# Antibody Fv mutations against the KH-like domain of Der

The target is the KH-like domain of the GTPase Der from *Levilactobacillus brevis*.

Target sequence: KRVQSATLNDVVMDAIALNPTPSDNGKRLRVYYATQVAIAPPTFVVFVNDPKMMHFSYERFLENQIREHFDFEGTPIHLIERARK

Starting Fv, numbered sequentially along each chain: VH: QVQLVESGGGVVRPGRSLRLSCAASGFTFSSYIMNWVRQAPGKGLEWVAYIYDKGNTKYYRDSVKGRFTISRDDSKNTLYLQMNSLRTEDTAVYYCARMNEEKPSRGIHYYWMDVWGLGTTVTVSS VL: DIVMTQSPLSLSVTPGEPASISCRSSQSLVDFLGKNILDWYLQKPGHSPQLLIYLASRRHSGVPDRFSGSGSGTEYTLKISRVEAEDVGVYYCMQNLRKPFTFGQGTKLEIK

In silico complex, binder last:
């Protein structure tokens, strides 16, 4: 199953509105955009300023938001953070 | 009762492989993130890897990445660690640990390792 | 990686007396909701580790009231108000805020 990129980005931005991204020493993890790169299993890349700033619990929160919105319940999905060049 | 029991440890020479198993009972195994943690003789605890409750998301400490593979079979309530290209510094007691969670609000979960196995000993020596 | 540094590395305590163990992290362990992502574990001689404290100050089920945790940011403390013989072992702090998860080097508690 492949999801529309515009809808995926809306879901990610709504998730961030609910819970702001982690910050460290006044620097905030910025999410630029997300895209789906695979379907088996569904795999999503979230492009950020610094992947090392991701918190374990926040990554899981984002994954769960995607899972719930697109009806992937009970389905393995994979979330990856990458730096934007 | 909630229980984790590791097996598969042994004595092997460097470069060889071992597969560890962790048998879970007394809880819904498929609902929990699972970890491997190791302890070298006379040393402290060292986290090795985790695997998500859905089975696809995994993460490894740098020193084992590319050599170790964590996996799970939820139908058998069993966690695995495939250890390839073993080195003497991999010598340790290996524990599996269940990561429990609490969801206070807003979809953010907090985690801790509340149940640990008994450990299985891996010795890598010439 | 977040480095966790414990002190002291060893202590010897007369039964009935208090004990205090410190854990310092190389980075703040406070998340965006103000939670301190720091756990304490005890490994008794010959046993596997067991959880004592999670989220810096919350006592795990079955852990006696004499154990308490405190701290925030980069500095955390485990206190035992009256040490008993069963408290002997090695205490570890641990963070799971950021990957990879890391433990302190351990503090060995012995009875005088």
């Amino acid at each position: 199953k492949r999801v529309q990129s515009a809808t995926l980005n809306d879901v990610v931005m709504d998730a961030i509105a609910l819970n702001p991204t982690p910050s460290d020493n006044g620097k905030r993890l910025r999410v630029y955009y997300a895209t789906q790169v695979a379907i088996a299993p569904p795999t999503f890349v979230v492009f950020v300023n610094d992947p090392k700033m991701m918190h374990f619990s926040y990554e899981r929160f984002l994954e769960n938001q995607i899972r719930e919105h697109f009806d992937f319940e009970g389905t393995p999905i994979h979330l990856i953070e990458r730096a934007r060049k | 009762q909630v229980q984790l029991v590791e097996s598969g440890g042994g004595v092997v020479r460097p470069g060889r492989s071992l597969r560890l198993s962790c048998a879970a009972s007394g809880f819904t195994f498929s609902s929990y993130i699972m970890n491997w943690v190791r302890q070298a003789p006379g040393k402290g605890l060292e986290w090795v890897a985790y695997i998500y409750d859905k089975g696809n998301t995994k993460y490894y400490r740098d020193s084992v990445k590319g050599r170790f593979t964590i996996s799970r079979d939820d139908s058998k309530n069993t966690l695995y660690l495939q250890m390839n290209s073993l080195r003497t510094e991999d010598t340790a007691v290996y524990y599996c640990a269940r990561m429990n969670e609490e969801k206070p609000s807003r979809g953010i979960h907090y985690y801790w390792m509340d149940v640990w196995g008994l450990g299985t000993t891996v010795t890598v020596s010439s | 990686d977040i480095v966790m540094t414990q002190s002291p590395l060893s202590l010897s305590v007369t039964p009935g007396e208090p004990a205090s163990i410190s854990c310092r992290s190389s980075q703040s362990l406070v998340d965006f909701l103000g939670k301190n992502i720091l756990d304490w574990y005890l490994q008794k001689p010959g046993h596997s580790p067991q959880l004592l404290i999670y989220l810096a100050s919350r006592r795990h089920s079955g852990v006696p009231d004499r154990f308490s945790g405190s701290g925030s940011g980069t500095e955390y403390t485990l206190k035992i108000s009256r040490v008993e013989a069963e408290d002997v072992g090695v205490y570890y702090c641990m963070q799971n805020l950021r990957k990879p998860f890391t433990f302190g080097q351990g503090t060995k508690l012995e009875i005088k």

All structures and binding effects here come from calculation, not experiment.

## Design 1: heavy-chain Y50L/K54V

In the starting Fv, the first parent, heavy-chain Tyr50 rests against target Phe56 and heavy-chain Lys54 against target Arg67. With both replaced, predicted affinity decreases slightly. Leucine and valine keep the same partners, while the hydrogen bond to target Glu59 passes from heavy-chain Tyr52 to heavy-chain Tyr59. These contacts offer no clear cause.

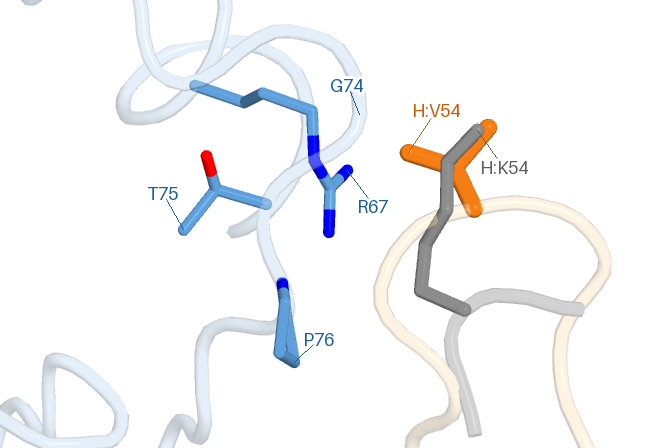
Heavy-chain K54V (old side chain gray, new orange) beside target Arg67 and Pro76 (blue). Only one of the repeated predictions is pictured each time, with dashes for its possible hydrogen bonds; a bond that most other predictions lack is treated as absent in the text.

## Design 2: light-chain F32Y/N96V

Light-chain Phe32 lies against target Asn19 and Tyr58, and light-chain Asn96 grazes target Phe56. The design is predicted to bind worse. The tyrosine keeps both contacts and adds a hydrogen bond to target Asn19, while the valine remains peripheral. Burying the hydroxyl may cost more than the bond repays, though neither mutation is tested alone.

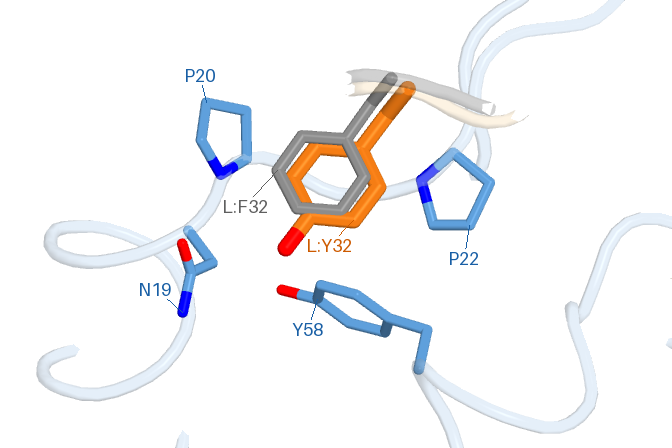
Light-chain F32Y with target Asn19, Pro20, Pro22 and Tyr58.

## Design 3: heavy-chain D53Q / light-chain F101E

Heavy-chain Asp53 forms a salt bridge with target Arg60, and light-chain Phe101 touches target Phe56. The calculation strongly disfavors this pair of mutations. Glutamine reduces the salt bridge to a hydrogen bond, and glutamate finds no lasting partner. Both plausibly hurt, one by removing a complementary charge and the other by placing a charge near a hydrophobic ring.

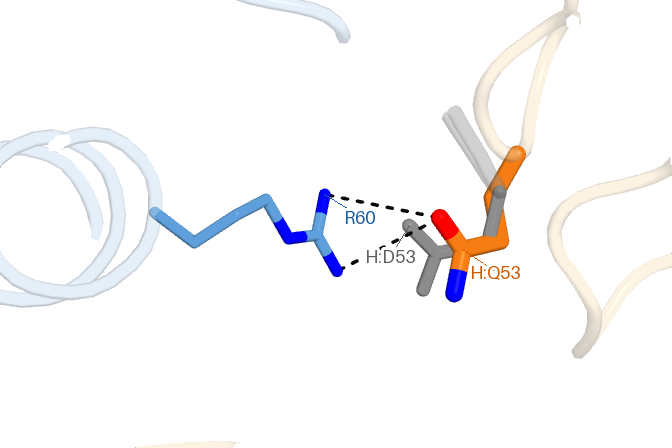
Heavy-chain D53Q with target Arg60.

## Design 4: heavy-chain M99I/Y111F

Heavy-chain Met99 contacts target Phe56. Heavy-chain Tyr111 lies across target Phe56, Ser57 and Arg60, hydrogen-bonding to the arginine. Predicted affinity is lower for the double mutant. Isoleucine loses touch with the target, and phenylalanine keeps the packing without the hydrogen bond. Either loss could matter, and a new salt bridge from heavy-chain Glu101 to target Arg60 apparently cannot compensate.

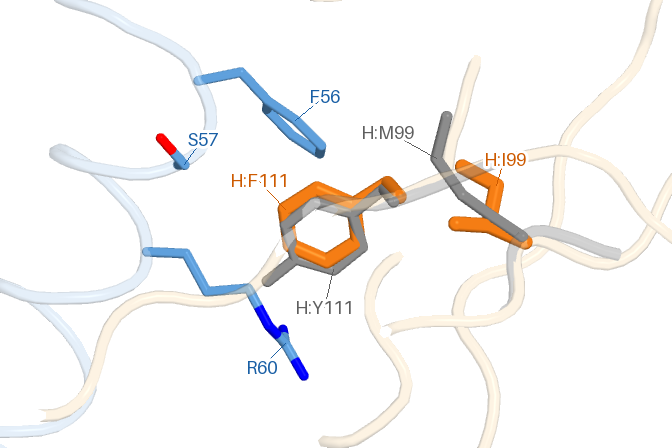
Heavy-chain M99I/Y111F with target Phe56, Ser57 and Arg60.

## Design 5: heavy-chain I33D

Heavy-chain Ile33 sits against target Phe56 and Arg60. Aspartate leaves predicted affinity about the same, so the parent stays. It forms a salt bridge with the arginine but gives up the packing, and heavy-chain Tyr111 loses its hydrogen bond to that residue. Gains and losses probably cancel.

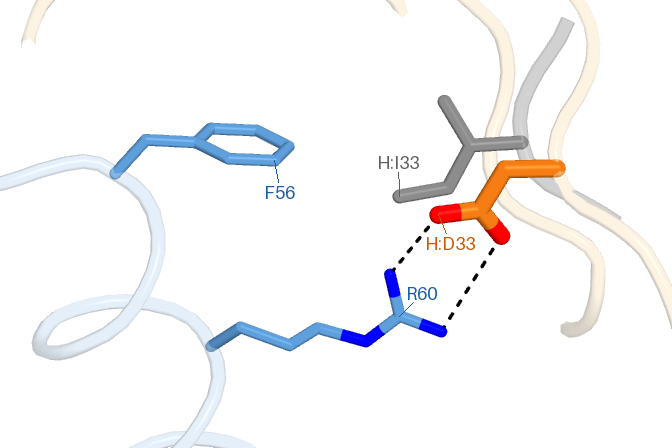
Heavy-chain I33D with target Phe56 and Arg60.

## Design 6: heavy-chain R106N / light-chain D31T

Heavy-chain Arg106 hydrogen-bonds to the backbone of target Leu18 and, through both side chain and backbone, to target Asn19. Light-chain Asp31 only brushes target His55. Predicted affinity decreases. Asparagine retains just the bond from its own backbone, and threonine stays marginal. The shorter reach of asparagine may contribute, but the light-chain mutation could also be responsible.

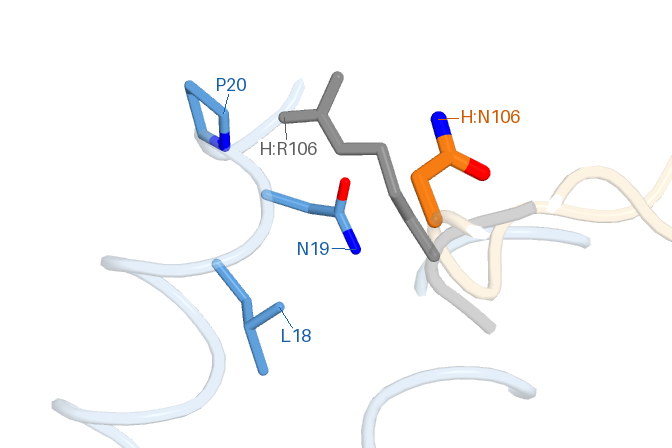
Heavy-chain R106N with target Leu18, Asn19 and Pro20.

## Design 7: light-chain N96I

Light-chain Asn96 scarcely reaches target Phe56. With isoleucine there, the Fv is predicted to bind about as well as the parent. The new side chain does settle against the ring, but heavy-chain Lys54 leaves target Arg67 and light-chain Phe32 shifts partners. More hydrophobic contact here seems to bring no net benefit.

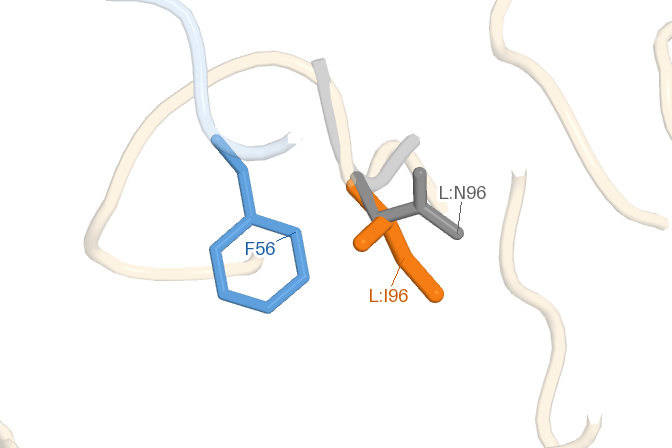
Light-chain N96I with target Phe56.

## Design 8: heavy-chain Y50M/R106N

Heavy-chain Tyr50 touches target Phe56, and heavy-chain Arg106 hydrogen-bonds to target Leu18 and Asn19. The calculation shows no real preference between mutant and parent. Methionine keeps the ring contact, while asparagine keeps its backbone bond and now leans on target Leu18. R106N is thus tolerated in this pairing, so either D31T matters in design 6 or the methionine compensates here.

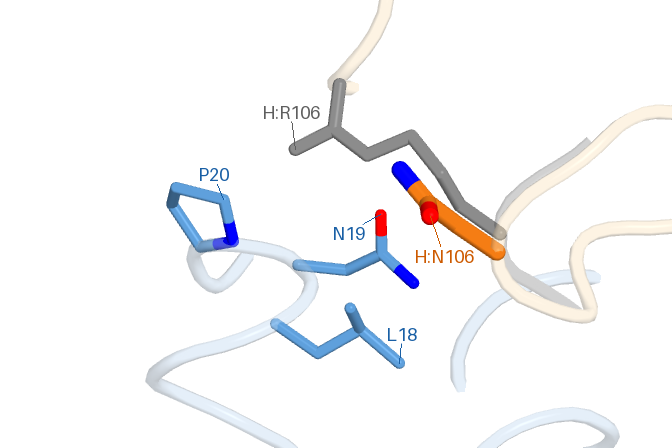
Heavy-chain R106N beside target Leu18, Asn19 and Pro20.

## Design 9: heavy-chain Y52D/I108L

Heavy-chain Tyr52 contacts target Phe56, Arg60 and Glu63 and hydrogen-bonds to target Glu59. Heavy-chain Ile108 touches target Asn19 and Phe61. Predicted affinity is essentially unchanged. Aspartate pairs with target Arg60 but sits near the like charge of Glu63, while leucine adds contact with target Ser57 and Tyr58. Repulsion and lost aromatic packing may offset the gains.

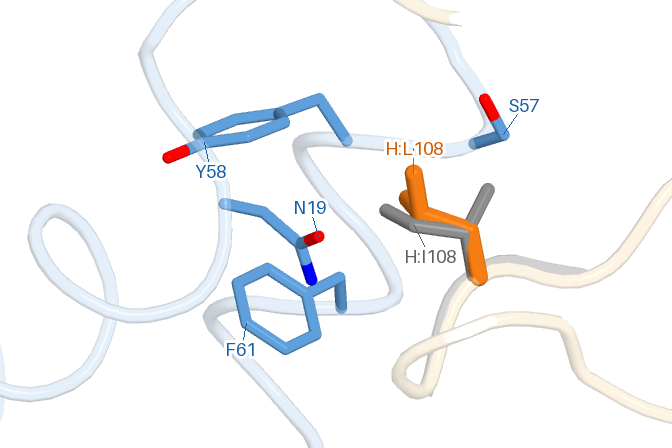
Heavy-chain I108L with target Asn19, Ser57, Tyr58 and Phe61.

## Design 10: heavy-chain K54I/G107L

Heavy-chain Lys54 lies along target Arg67, and heavy-chain Gly107 makes glancing contact with target Phe61. The mutations are predicted neither to stabilize nor to destabilize the complex. Isoleucine moves to target Pro76. Leucine covers target Phe61, Asn64 and Gln65, its backbone hydrogen-bonding to the asparagine. However, heavy-chain Ile33 leaves target Arg60 and heavy-chain Tyr52 leaves target Phe56, so contact may simply be redistributed.

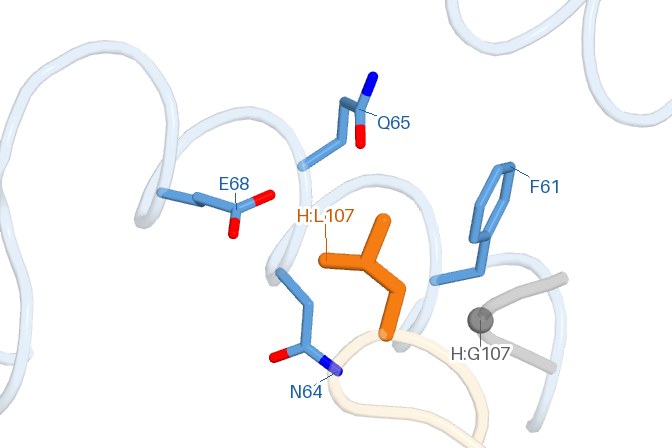
Heavy-chain G107L with target Phe61, Asn64, Gln65 and Glu68.

## Design 11: heavy-chain P104I/I108V

In the parent, still the starting Fv, heavy-chain Pro104 has no persistent target contact and heavy-chain Ile108 meets target Asn19 and Phe61. Predicted affinity increases greatly, and this design becomes the parent.

The new isoleucine also stays off the target, and valine touches only target Phe61. Elsewhere, heavy-chain Glu101 gains a salt bridge to target Arg60, and light-chain Phe32 reaches target Pro22 and Ser57. Those contacts also arise in disfavored designs, so they explain little. Replacing proline may let CDR-H3 sit differently, but neither mutation can be credited alone.

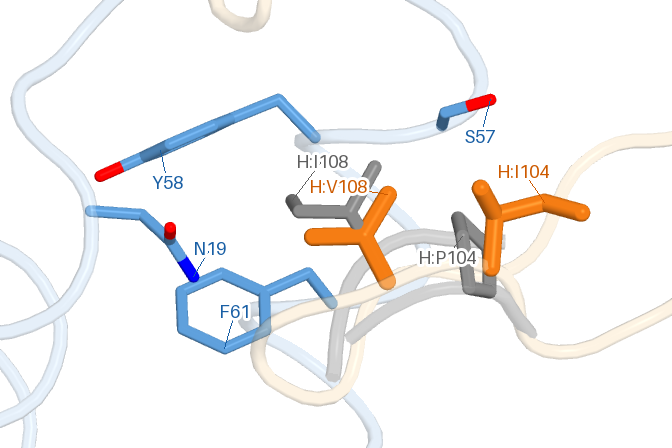
Heavy-chain P104I/I108V with target Asn19, Ser57, Tyr58 and Phe61.

## Design 12: light-chain D31H/R98L

Light-chain Asp31 skims target His55, and light-chain Arg98 forms a salt bridge with target Asp24. The mutant's predicted affinity is close to the new parent's, and it is not carried forward. Histidine hydrogen-bonds to target Ser57, while leucine nestles against target Met53 and His55. Together these may make up for the missing salt bridge.

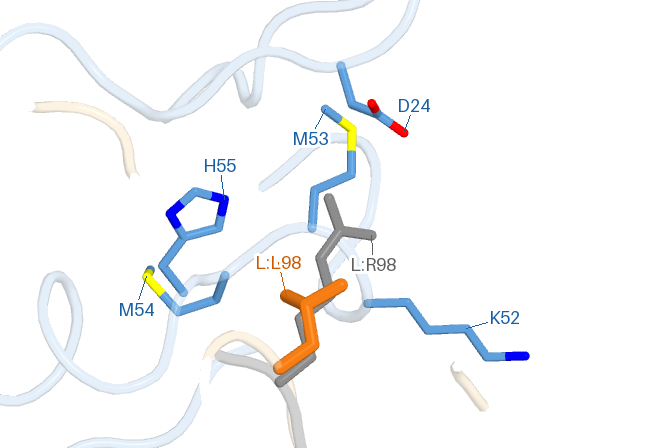
Light-chain R98L with target Asp24, Met53 and His55.

## Design 13: light-chain R98K

Light-chain Arg98, paired with target Asp24, becomes lysine. This design is predicted to bind better and takes over as parent. Lysine keeps the salt bridge, hydrogen-bonds to the backbone of target Lys52, and lies against target Met53 and His55. The gain belongs to this lone mutation, probably because the slimmer side chain supplies charge and packing together.

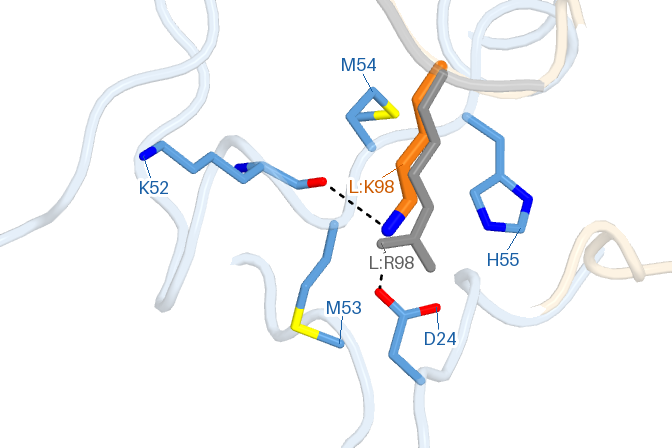
Light-chain R98K with target Asp24, Lys52, Met53 and His55.

## Design 14: heavy-chain Y110L / light-chain K98W

Heavy-chain Tyr110 hardly meets target Ser57, whereas light-chain Lys98 engages target Asp24, Lys52, Met53 and His55. Predicted affinity holds roughly level, and the parent is retained. Leucine makes no stable contact. Tryptophan rests on target Asp24 and His55 without lysine's polar bonds. Its broad surface may compensate, as may new heavy-chain hydrogen bonds to target Gln65 and His78.

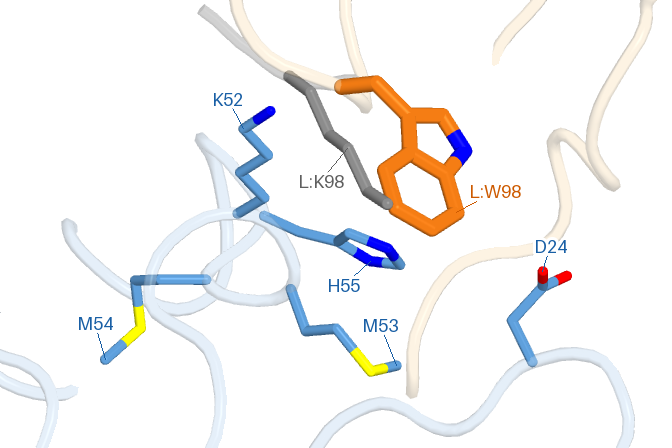
Light-chain K98W with target Asp24, Lys52, Met53 and His55.

## Design 15: heavy-chain Y52L/D53E

Heavy-chain Tyr52 touches target Phe56, Glu59, Arg60 and Glu63, and heavy-chain Asp53 pairs with the arginine. The calculation slightly favors the mutations, and both are kept. Leucine contacts only target Arg60, and glutamate preserves the salt bridge. Other contacts disappear, including that of heavy-chain Met99 with target Phe56. The longer acid may meet the arginine at a better angle, but the contacts alone do not explain the gain.

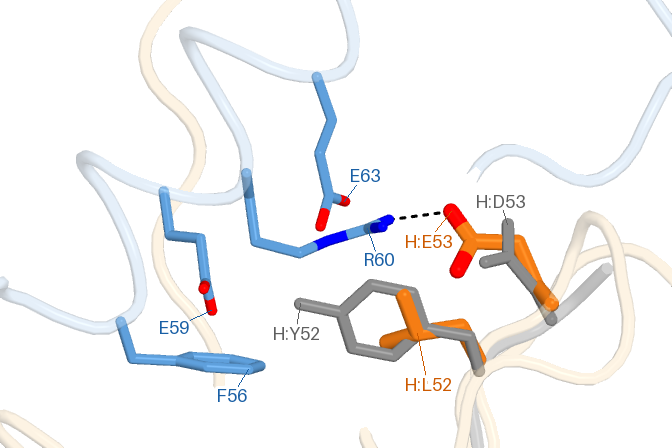
Heavy-chain Y52L/D53E with target Phe56, Glu59, Arg60 and Glu63.

## Design 16: heavy-chain G107V / light-chain L97S

Heavy-chain Gly107 just reaches target Phe61. Light-chain Leu97 presses on target His55 and shares a backbone-to-backbone hydrogen bond with target Phe56. The mutations are predicted to destabilize the complex. Valine makes the same contacts as leucine in design 10, while serine keeps the backbone bond but loses the packing. That loss is a likely cause, although heavy-chain Thr57 and Arg106 also lose hydrogen bonds and the mutations are not separated.

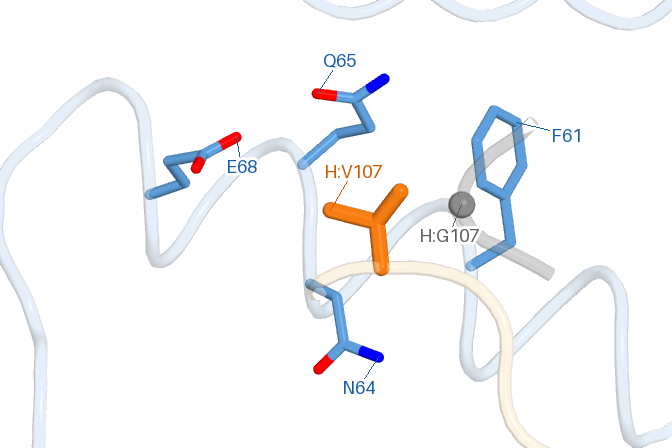
Heavy-chain G107V with target Phe61, Asn64, Gln65 and Glu68.

## Final design: heavy-chain Y52L/D53E/P104I/I108V / light-chain R98K

Design 15 is the best overall, with predicted affinity far higher than that of the starting Fv and a confidently modelled interface.

Final Fv: VH: QVQLVESGGGVVRPGRSLRLSCAASGFTFSSYIMNWVRQAPGKGLEWVAYILEKGNTKYYRDSVKGRFTISRDDSKNTLYLQMNSLRTEDTAVYYCARMNEEKISRGVHYYWMDVWGLGTTVTVSS VL: DIVMTQSPLSLSVTPGEPASISCRSSQSLVDFLGKNILDWYLQKPGHSPQLLIYLASRRHSGVPDRFSGSGSGTEYTLKISRVEAEDVGVYYCMQNLKKPFTFGQGTKLEIK

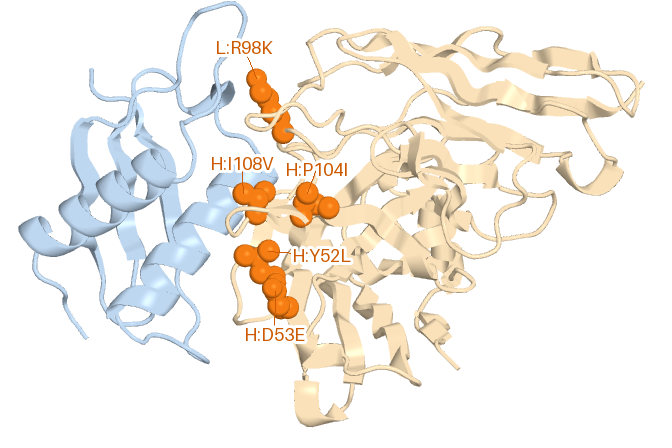
The final complex, with the target pale blue, the Fv pale orange and mutated side chains as orange spheres.

## What the predictions favor against this target

The modelled interface centers on target Phe56 and Arg60. The predictions favor hydrophobic or aromatic side chains around the phenylalanine, supplied by heavy-chain Ile33, Tyr50 and Tyr111 and light-chain Phe101. The arginine suits an acid at heavy-chain position 53, supported by packing from heavy-chain Leu52 and a hydrogen bond from heavy-chain Tyr111.

Light-chain Leu97 provides nonpolar cover for target His55, light-chain Lys99 pairs with target Glu59, and lysine is preferred over arginine at light-chain position 98, facing target Asp24. Heavy-chain Arg106 hydrogen-bonds to target Asn19, which also meets the ring of light-chain Phe32. The largest predicted gain comes from heavy-chain Ile104 and Val108 together, with only the valine touching the target, at Phe61.

The calculations disfavor designs that combine a charge near target Phe56 with loss of the acid facing Arg60, remove the hydroxyl of heavy-chain Tyr111, add one to light-chain Phe32, or shrink light-chain Leu97 to serine. Each warning rests on paired mutations. Extra contacts alone are a poor guide, since they often leave predicted affinity unchanged.